# Reading side-chain swaps in a nanobody against a LytR/AlgR response regulator

The target is a LytR/AlgR family response regulator transcription factor from Actinomycetes, possibly just one domain of it.

Target sequence: MNAAVDYPQTAPASLRVLAVDDEPPALDELAFLLRADPRVAKVTTATDATEALRVLRDTDVDAVFLDIRMPGLDGMELARLLARFAKPPAIVFVTAYDDRAAEAFDLGVTDYVRKPVQADRVAESLRRG

Starting nanobody, numbered sequentially along its chain: EVQLVESGGGLVQAGDSLRLSCTASGRTSDLYLDAWFRQAPGKEREFVSVIIAEVGATDYADSVRGRFSISADSAKNTVYLQMNSLKPEDTAVYYCAVAAVPSPSGSIYDPSNYHWGQGTQVTVSS

Backbone model:
Amino acid sequence: MNAAVDYPQTAPASLRVLAVDDEPPALDELAFLLRADPRVAKVTTATDATEALRVLRDTDVDAVFLDIRMPGLDGMELARLLARFAKPPAIVFVTAYDDRAAEAFDLGVTDYVRKPVQADRVAESLRRG
Amino acid sequence: EVQLVESGGGLVQAGDSLRLSCTASGRTSDLYLDAWFRQAPGKEREFVSVIIAEVGATDYADSVRGRFSISADSAKNTVYLQMNSLKPEDTAVYYCAVAAVPSPSGSIYDPSNYHWGQGTQVTVSS
Repeated sequence: MNAAVDYPQTAPASLRVLAVDDEPPALDELAFLLRADPRVAKVTTATDATEALRVLRDTDVDAVFLDIRMPGLDGMELARLLARFAKPPAIVFVTAYDDRAAEAFDLGVTDYVRKPVQADRVAESLRRG
Repeated sequence: EVQLVESGGGLVQAGDSLRLSCTASGRTSDLYLDAWFRQAPGKEREFVSVIIAEVGATDYADSVRGRFSISADSAKNTVYLQMNSLKPEDTAVYYCAVAAVPSPSGSIYDPSNYHWGQGTQVTVSS
């Protein structure tokens, strides 16, 4: 039974979000802004791509808010892999600058958001198609 | 230590299909990159395809996209490369490769991040 998929869009908070950033203060602020959004039911955090992939393996996630600049597996490479999932989550890049917006659009991510994330931007990024 | 056993290579004609298999043992992490690379005579080893089987994420080199398909059977610790519409330029030794996630450095397309199988020859004649 897949009860989470059947809920109406106007129901109370239902969105499950994964936030990924290797810098704890930035990750904490992003998570705080996301948790304040009335549509978001749960925010899971990860500090690197490995932790993010474990969350995606173990739980259903509707959207991933992903920092581009991370050590190790870079956020653009992670997004490329996520876009190929059988049920891809919405991928939203979050950055202090617009330096890679064109590359992100070529990759086909859902959105490219400048920090700090605002509630209306979260709603727009997570809107069901 | 991860041990890799490849199979499925051979001689086929252009337009044929072939399926390669790679069985892994000795995995110590819960997430791996499982990849195929290939090396034609006189050329450097090049990326073909990668999968993270636990999440179903895949990627392909542009030269094989739409013709090759990577998949996994986690119960058998086996990764497959289905190669359709084979061309003479696909002739190469195909290598199975694995890297634990997290990879400590570098691109997932970089051969230096992987442990390697011994390779299996694929020859495509016209």

Every structure and binding change here is a computer prediction, and none was measured in the lab.

## Design 1: Ser107Gly

Q: The starting nanobody is the first reference, meaning the best design so far. It has no reliable placement on the target, so its CDR3 residue Ser107 has no known partner. Would you call Ser107Gly a gain or a loss for predicted binding?

A: Seemingly a gain, and this becomes the reference. The nanobody now takes up a defined position, with Gly107 grazing the target's Glu77. So faint a contact explains little, though glycine may let the loop bend more favorably.

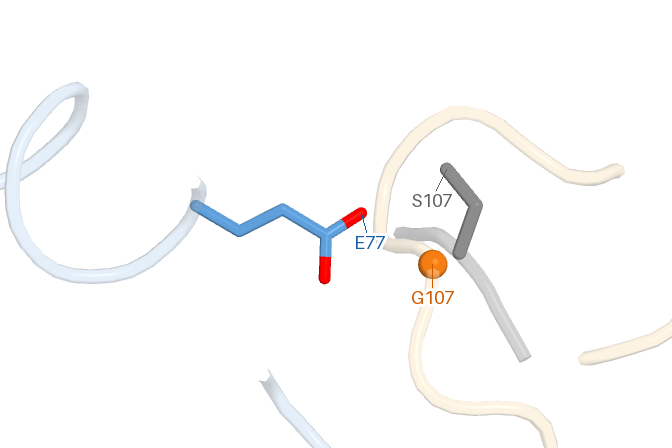
Ser107Gly beside the target's Glu77, with the old side chain gray, the new one orange and target residues blue. Dashes in these pictures mark polar contacts in a single prediction; only those that persist from model to model count as bonds in the text.

## Design 2: Ile52Leu

Q: The binder's Ile52, in CDR2, rests against the target's Leu53. Evaluate Ile52Leu: is it predicted to bind better, worse or equivalently?

A: Far worse, so the reference stands. The model can no longer place the nanobody with confidence. Leucine matches isoleucine in size and greasiness but branches farther from the backbone, a shape that may fit poorly in these particular surroundings.

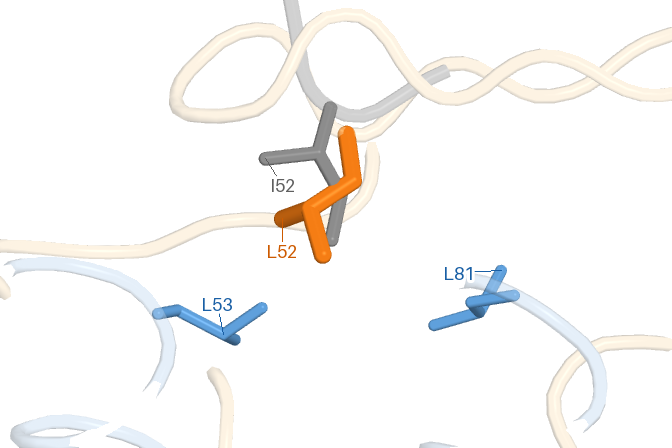
Ile52Leu with the target's Leu53 and Leu81.

## Design 3: Asp30Glu

Q: In CDR1, the binder's Asp30 forms salt bridges with the target's Arg54 and Arg57, and a hydrogen bond involving backbone also links it to Arg57. What happens to predicted binding with Asp30Glu?

A: It likely drops sharply, and Asp30 stays. No dependable binding arrangement emerges. The charge is unchanged, so glutamate's extra carbon probably carries it past the best spot between the arginines.

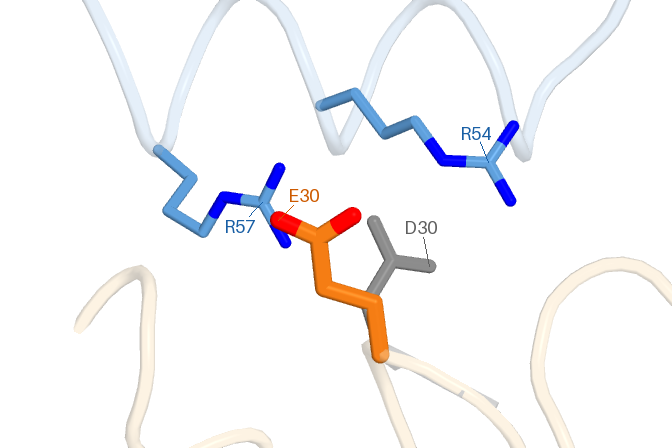
Asp30Glu laid onto the reference's pose, with the target's Arg54 and Arg57.

## Design 4: Ile108Tyr

Q: The binder's Ile108, in CDR3, lies against the target's Leu73 and Leu81 and makes a backbone hydrogen bond to Glu77. Is Ile108Tyr a predicted gain or loss, in your view?

A: Seemingly a loss, so the swap is dropped. The nanobody's position becomes uncertain. A long, flat ring with a polar tip may not sit between the target's leucines as comfortably as compact isoleucine does.

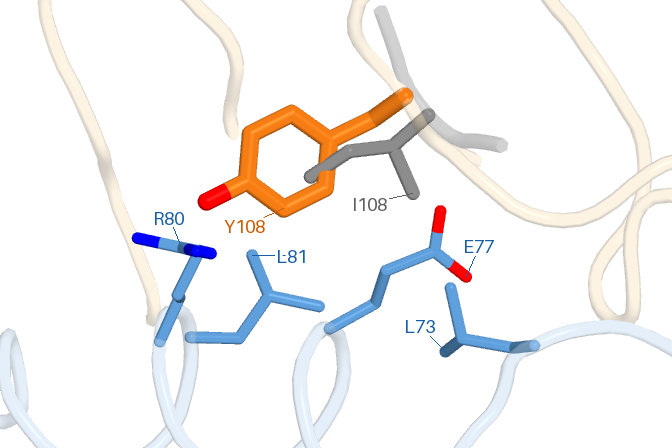
Ile108Tyr among the target's Leu73, Glu77, Arg80 and Leu81.

## Design 5: Val55Ala

Q: The binder's Val55, in CDR2, nestles against the target's Leu53, Arg57 and Phe85. Evaluate Val55Ala: should the model find a better binder, a worse one or an equivalent?

A: A much worse binder by prediction, and Val55 stays. The complex has no trustworthy arrangement. Alanine lacks valine's branching methyl groups and probably leaves this largely nonpolar hollow underfilled.

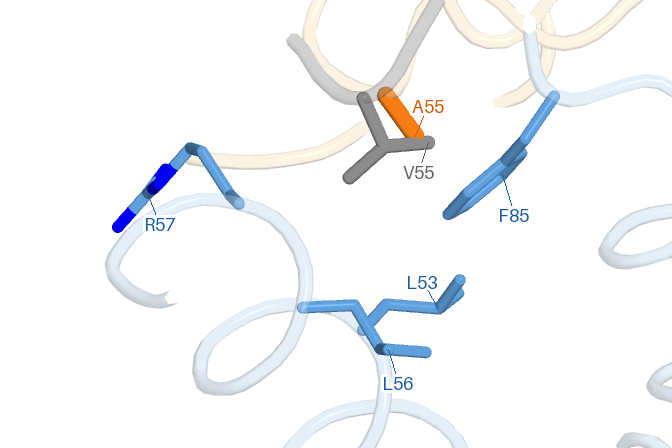
Val55Ala with the target's Leu53, Leu56, Arg57 and Phe85.

## Design 6: Pro104Leu

Q: The binder's Pro104 sits in CDR3 and makes no consistent contact with the target. What happens to predicted binding with Pro104Leu?

A: It likely rises a great deal, making this the new reference. Leu104 settles against the target's Leu73. The gain plausibly comes from burying these greasy side chains together, and removing proline's ring may also free the backbone to adjust.

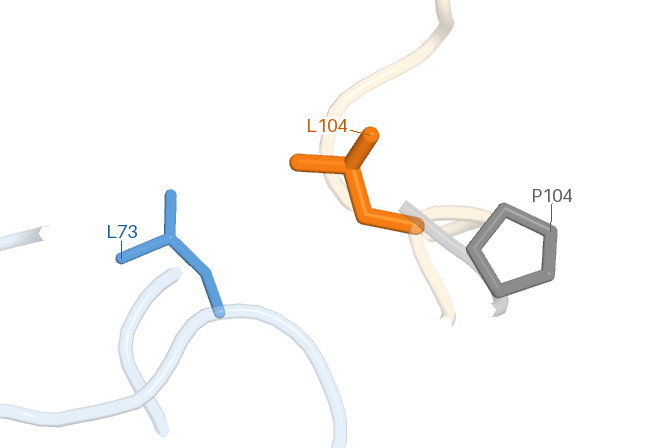
Pro104Leu next to the target's Leu73.

## Design 7: Asp30Glu

Q: With Leu104 in place, the binder's Asp30 still pairs with the target's Arg54 and Arg57. Would you judge Asp30Glu a predicted gain or loss in this setting?

A: Seemingly a loss, though a milder one than before, and the reference holds. Glu30 leans on Arg54 and keeps that salt bridge, but loses the one to Arg57. This supports the idea that aspartate's shorter reach lets it serve both arginines.

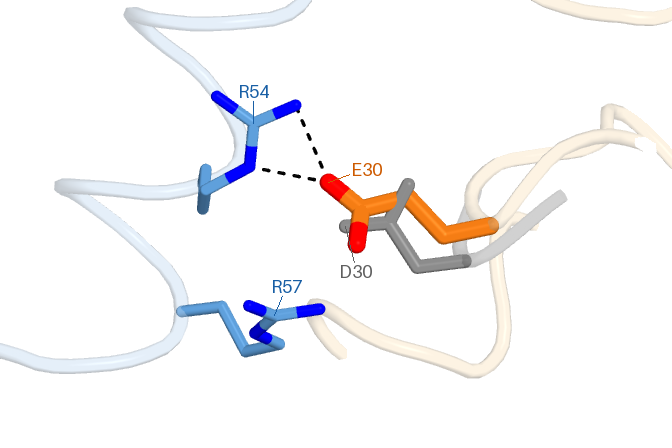
Asp30Glu with the target's Arg54 and Arg57.

## Design 8: Leu31Val + Val55Ile

Q: The binder's Leu31, in CDR1, touches the target's Leu53, while its Val55 meets Leu53, Arg57 and Phe85. Evaluate Leu31Val + Val55Ile: better, worse or equivalent in predicted binding?

A: Far worse, and neither swap is kept. Val31 still reaches the target's Leu53. Ile55 keeps Arg57 and Phe85 but trades Leu53 for Leu56. Elsewhere, the binder's Val101 picks up the target's Leu53, and its Ile108 loses Leu73. Shrinking one side chain while enlarging another may shift how the nanobody sits, but the blame cannot be assigned to either alone.

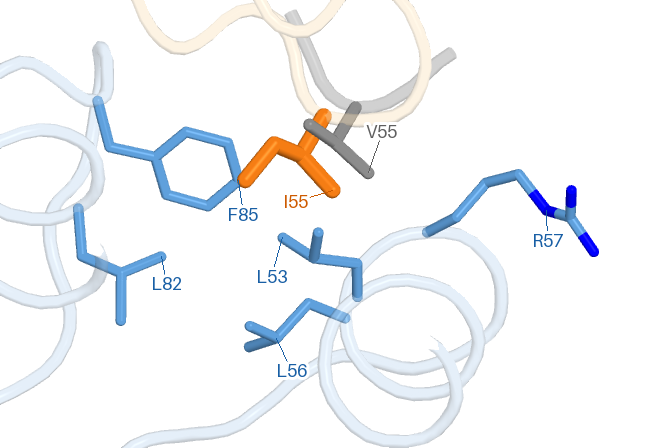
Val55Ile with the target's Leu53, Leu56, Arg57, Leu82 and Phe85.

## Design 9: Asp30Asn + Pro102Val

Q: The binder's Asp30 bridges the target's Arg54 and Arg57, and its Pro102, in CDR3, rests on the target's Thr50. What happens to predicted binding with Asp30Asn + Pro102Val?

A: It likely falls steeply, leaving the reference unchanged. The model finds no convincing placement. Asparagine has aspartate's shape without the charge needed for salt bridges, and valine lacks proline's hold on the backbone. Either change, or both, could be responsible.

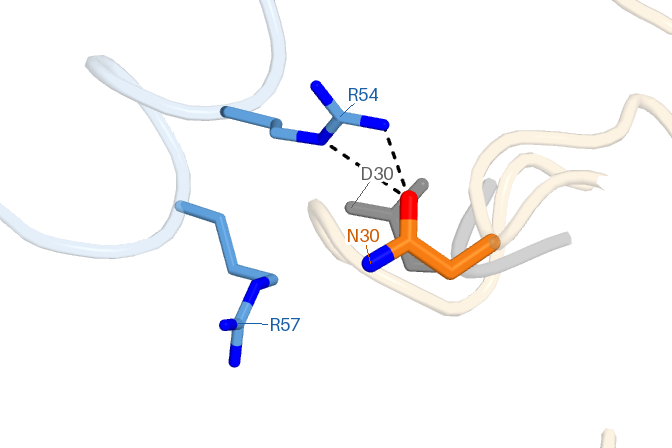
Asp30Asn with the target's Arg54 and Arg57.

## Design 10: Ala57Val

Q: The binder's Ala57, in CDR2, sits against the target's Phe85. Do you expect a gain or a loss in modelled binding from Ala57Val?

A: Seemingly a loss, so Ala57 stays. Val57 keeps Phe85 and also reaches the target's Arg84, so the contacts alone do not explain the decline. Perhaps the branched side chain crowds a place where the surfaces need to come close.

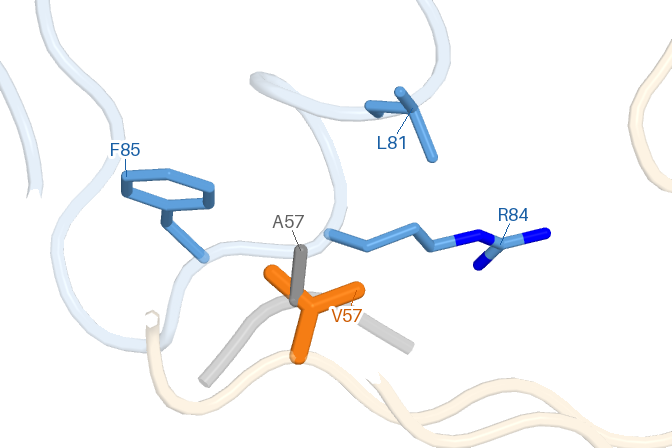
Ala57Val with the target's Leu81, Arg84 and Phe85.

## Design 11: Ile52Leu + Val101Ile

Q: The binder's Ile52 now contacts the target's Leu53 and Leu81, and its Val101, in CDR3, contacts the target's Thr50. Evaluate Ile52Leu + Val101Ile: a better, worse or equivalent binder by prediction?

A: A better predicted binder, and both swaps enter the reference. Leu52 keeps the same partners, while Ile101 holds Thr50 and extends to the target's Leu53. The binder's Ala57 gains the target's Arg84, its Val55 loses Leu53, and its Ile108 loses Leu73.

Isoleucine's added carbon may improve the cover over the target's Leu53, but neither swap is tested alone on this reference. Ile52Leu fared very badly before Leu104 and Ile101 were present, so its effect appears to depend on the surrounding residues.

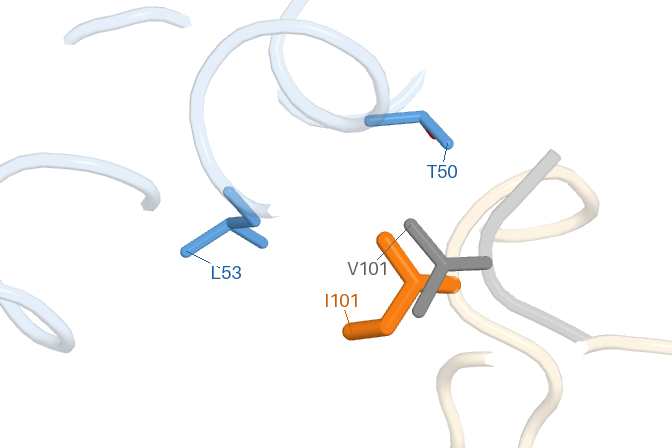
Val101Ile with the target's Thr50 and Leu53.

## Design 12: Leu52Phe

Q: The binder's Leu52 lies against the target's Leu53 and Leu81. What happens to predicted binding with Leu52Phe?

A: It likely goes far down, and Leu52 remains. The model loses confidence in where the nanobody sits. Phenylalanine is hydrophobic too, but its rigid ring is probably too bulky for a site that already seems sensitive to shape.

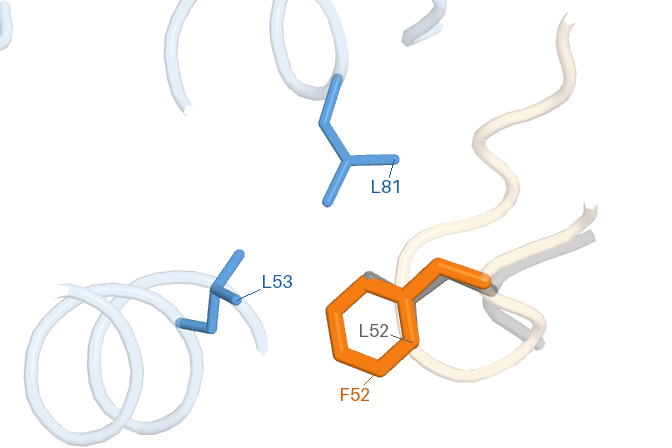
Leu52Phe with the target's Leu53 and Leu81.

## Design 13: Leu31His + Ser105Thr

Q: The binder's Leu31 leans on the target's Leu53, and its Ser105, in CDR3, just brushes the target's Gly72. Would you call Leu31His + Ser105Thr a predicted gain or loss?

A: Seemingly a heavy loss, and both swaps are discarded. No reliable complex is found. Histidine brings a polar ring to a greasy contact, while threonine adds bulk near the target's backbone. The first looks the likelier culprit, but this pairing cannot separate them.

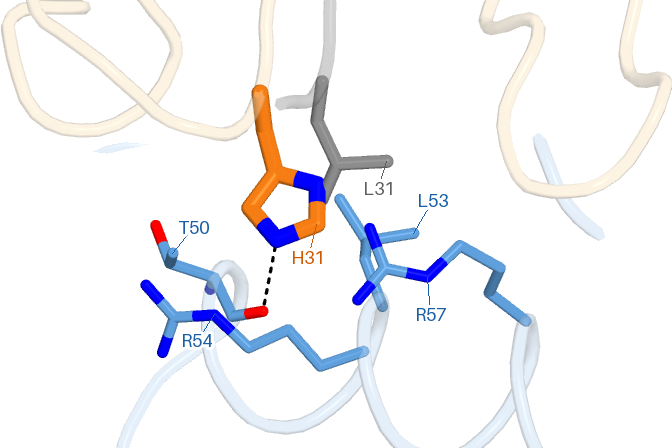
Leu31His with the target's Thr50, Leu53, Arg54 and Arg57.

## Design 14: Leu31Gln

Q: Here the binder's Leu31, the partner of the target's Leu53, changes alone. Evaluate Leu31Gln: is predicted binding better, worse or equivalent?

A: Much worse, so the reference keeps Leu31. The nanobody is left without a credible placement. Glutamine's amide seeks hydrogen bonds that a leucine side chain cannot supply, which suggests that this position needs a nonpolar residue.

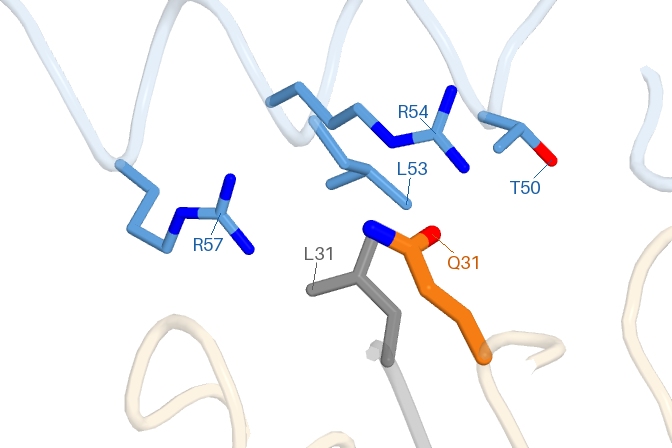
Leu31Gln with the target's Thr50, Leu53, Arg54 and Arg57.

## Design 15: Gly107Lys

Q: The binder's Gly107 makes only glancing contact with the target's Glu77. What happens to predicted binding with Gly107Lys?

A: It likely goes up, and this becomes the reference. Lys107 forms a salt bridge with Glu77. The binder's Ser105 now sits snugly on the target's Gly72, and its Ile108 presses against Glu77. The lysine also comes near the target's positively charged Arg80 and Arg100, but the new attraction apparently outweighs that repulsion. The earlier benefit of glycine evidently did not mean that this position must be small.

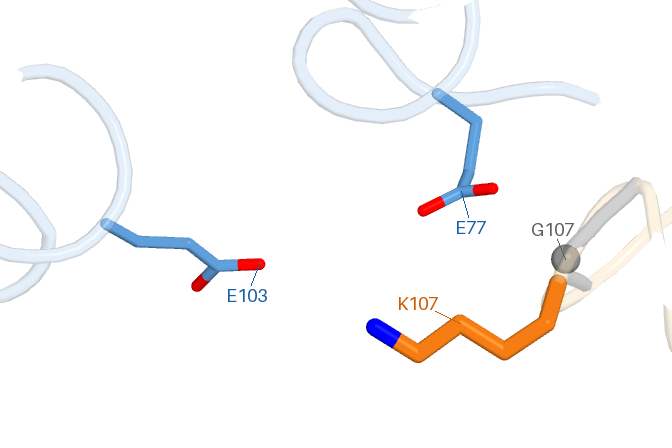
Gly107Lys with the target's Glu77 and Glu103.

## Design 16: Leu31Lys + Thr58Val

Q: The binder's Leu31 contacts the target's Leu53, and its Thr58, in CDR2, shares a backbone-to-backbone hydrogen bond with the target's Arg84. In your view, is Leu31Lys + Thr58Val a predicted gain or loss?

A: Seemingly a severe loss, and the reference stands. The binding position becomes unclear. Lysine would put a positive charge on a nonpolar contact near the target's Arg54 and Arg57, whereas valine could in principle keep the backbone bond. That casts suspicion on Leu31Lys without clearing Thr58Val.

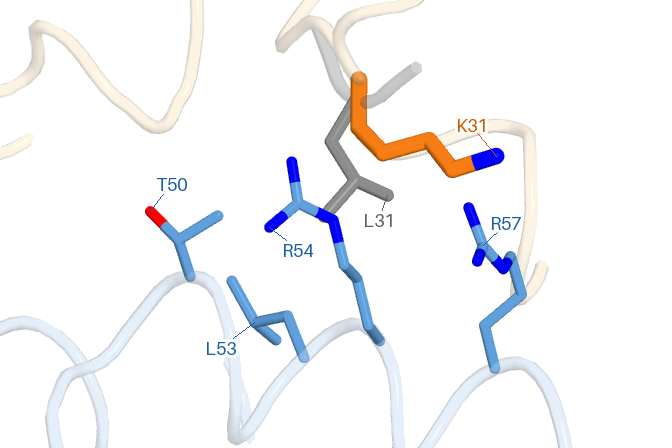
Leu31Lys laid onto the reference's pose, with the target's Thr50, Leu53, Arg54 and Arg57.

## Design 17: Ile101Arg

Q: The binder's Ile101 covers the target's Thr50 and Leu53. Evaluate Ile101Arg: would you predict a better, worse or equivalent binder?

A: A far worse binder by prediction, so Ile101 stays. The model cannot settle on a complex. Arginine is long and charged, and probably finds neither room nor a compensating charge where valine and isoleucine both fit.

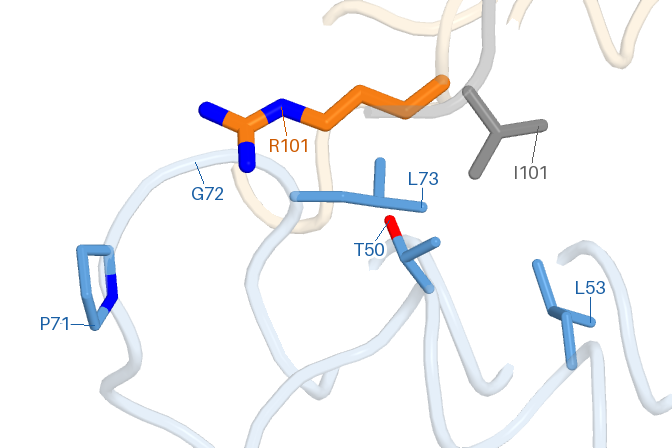
Ile101Arg laid onto the reference's pose, with the target's Thr50, Leu53, Pro71, Gly72 and Leu73.

## Design 18: Glu54Gln

Q: The binder's Glu54, in CDR2, lies alongside the target's Arg57. What happens to predicted binding with Glu54Gln?

A: It likely stays about where it is, and the reference keeps Glu54. Gln54 only skims Arg57, while the binder's Leu31 gains contact with the target's Arg54. The glutamate had no salt bridge to lose, which may be why its charge matters little.

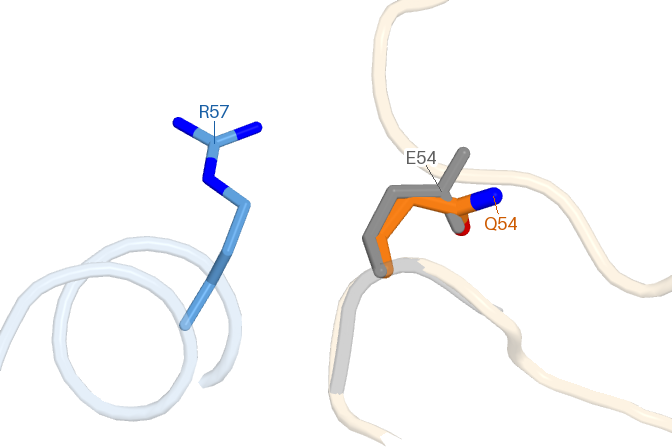
Glu54Gln beside the target's Arg57.

## The resulting nanobody and what the target wants

The best overall is design 15, which carries Ile52Leu + Val101Ile + Pro104Leu + Ser107Lys relative to the start. It is predicted to bind far better than the starting nanobody, and its interface is modelled with confidence.

Its sequence: EVQLVESGGGLVQAGDSLRLSCTASGRTSDLYLDAWFRQAPGKEREFVSVILAEVGATDYADSVRGRFSISADSAKNTVYLQMNSLKPEDTAVYYCAVAAIPSLSGKIYDPSNYHWGQGTQVTVSS

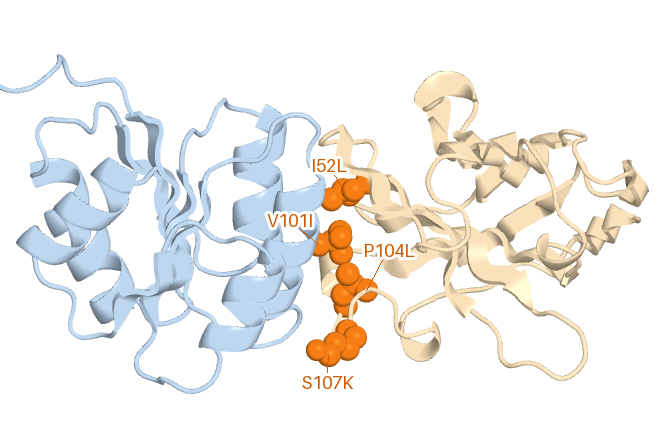
The whole final complex, with the target pale blue, the binder pale orange and side chains that differ from the start as orange spheres.

The predictions favor closely fitted aliphatic side chains over the target's nonpolar surface. The binder's Leu31, Leu52 and Ile101 gather around the target's Leu53, with Ile101 and Pro102 covering Thr50. The binder's Val55 and small Ala57 meet the target's Phe85. Its Leu104 and Ile108 share the target's Leu73, and Ile108 also reaches Leu81.

Around this core, they favor well-placed charges: a short acid at binder position 30 for the target's Arg54 and Arg57, and lysine at 107 for its Glu77. The binder's Asp59 also forms a salt bridge with the target's Arg84, despite the like charge of framework Arg65 nearby, though neither binder residue was varied. Backbone hydrogen bonds tie the binder's Thr58, Leu104 and Ile108 to the target's Arg84, Leu73 and Glu77, respectively. The charge at binder position 54 appears dispensable.

On the binder, the predictions argue against a polar residue at 31, arginine at 101, aromatic rings at 52 or 108, a longer acid at 30, shrinking 55 and enlarging 57. Even a swap as mild as isoleucine to leucine is best judged in the design that will carry it.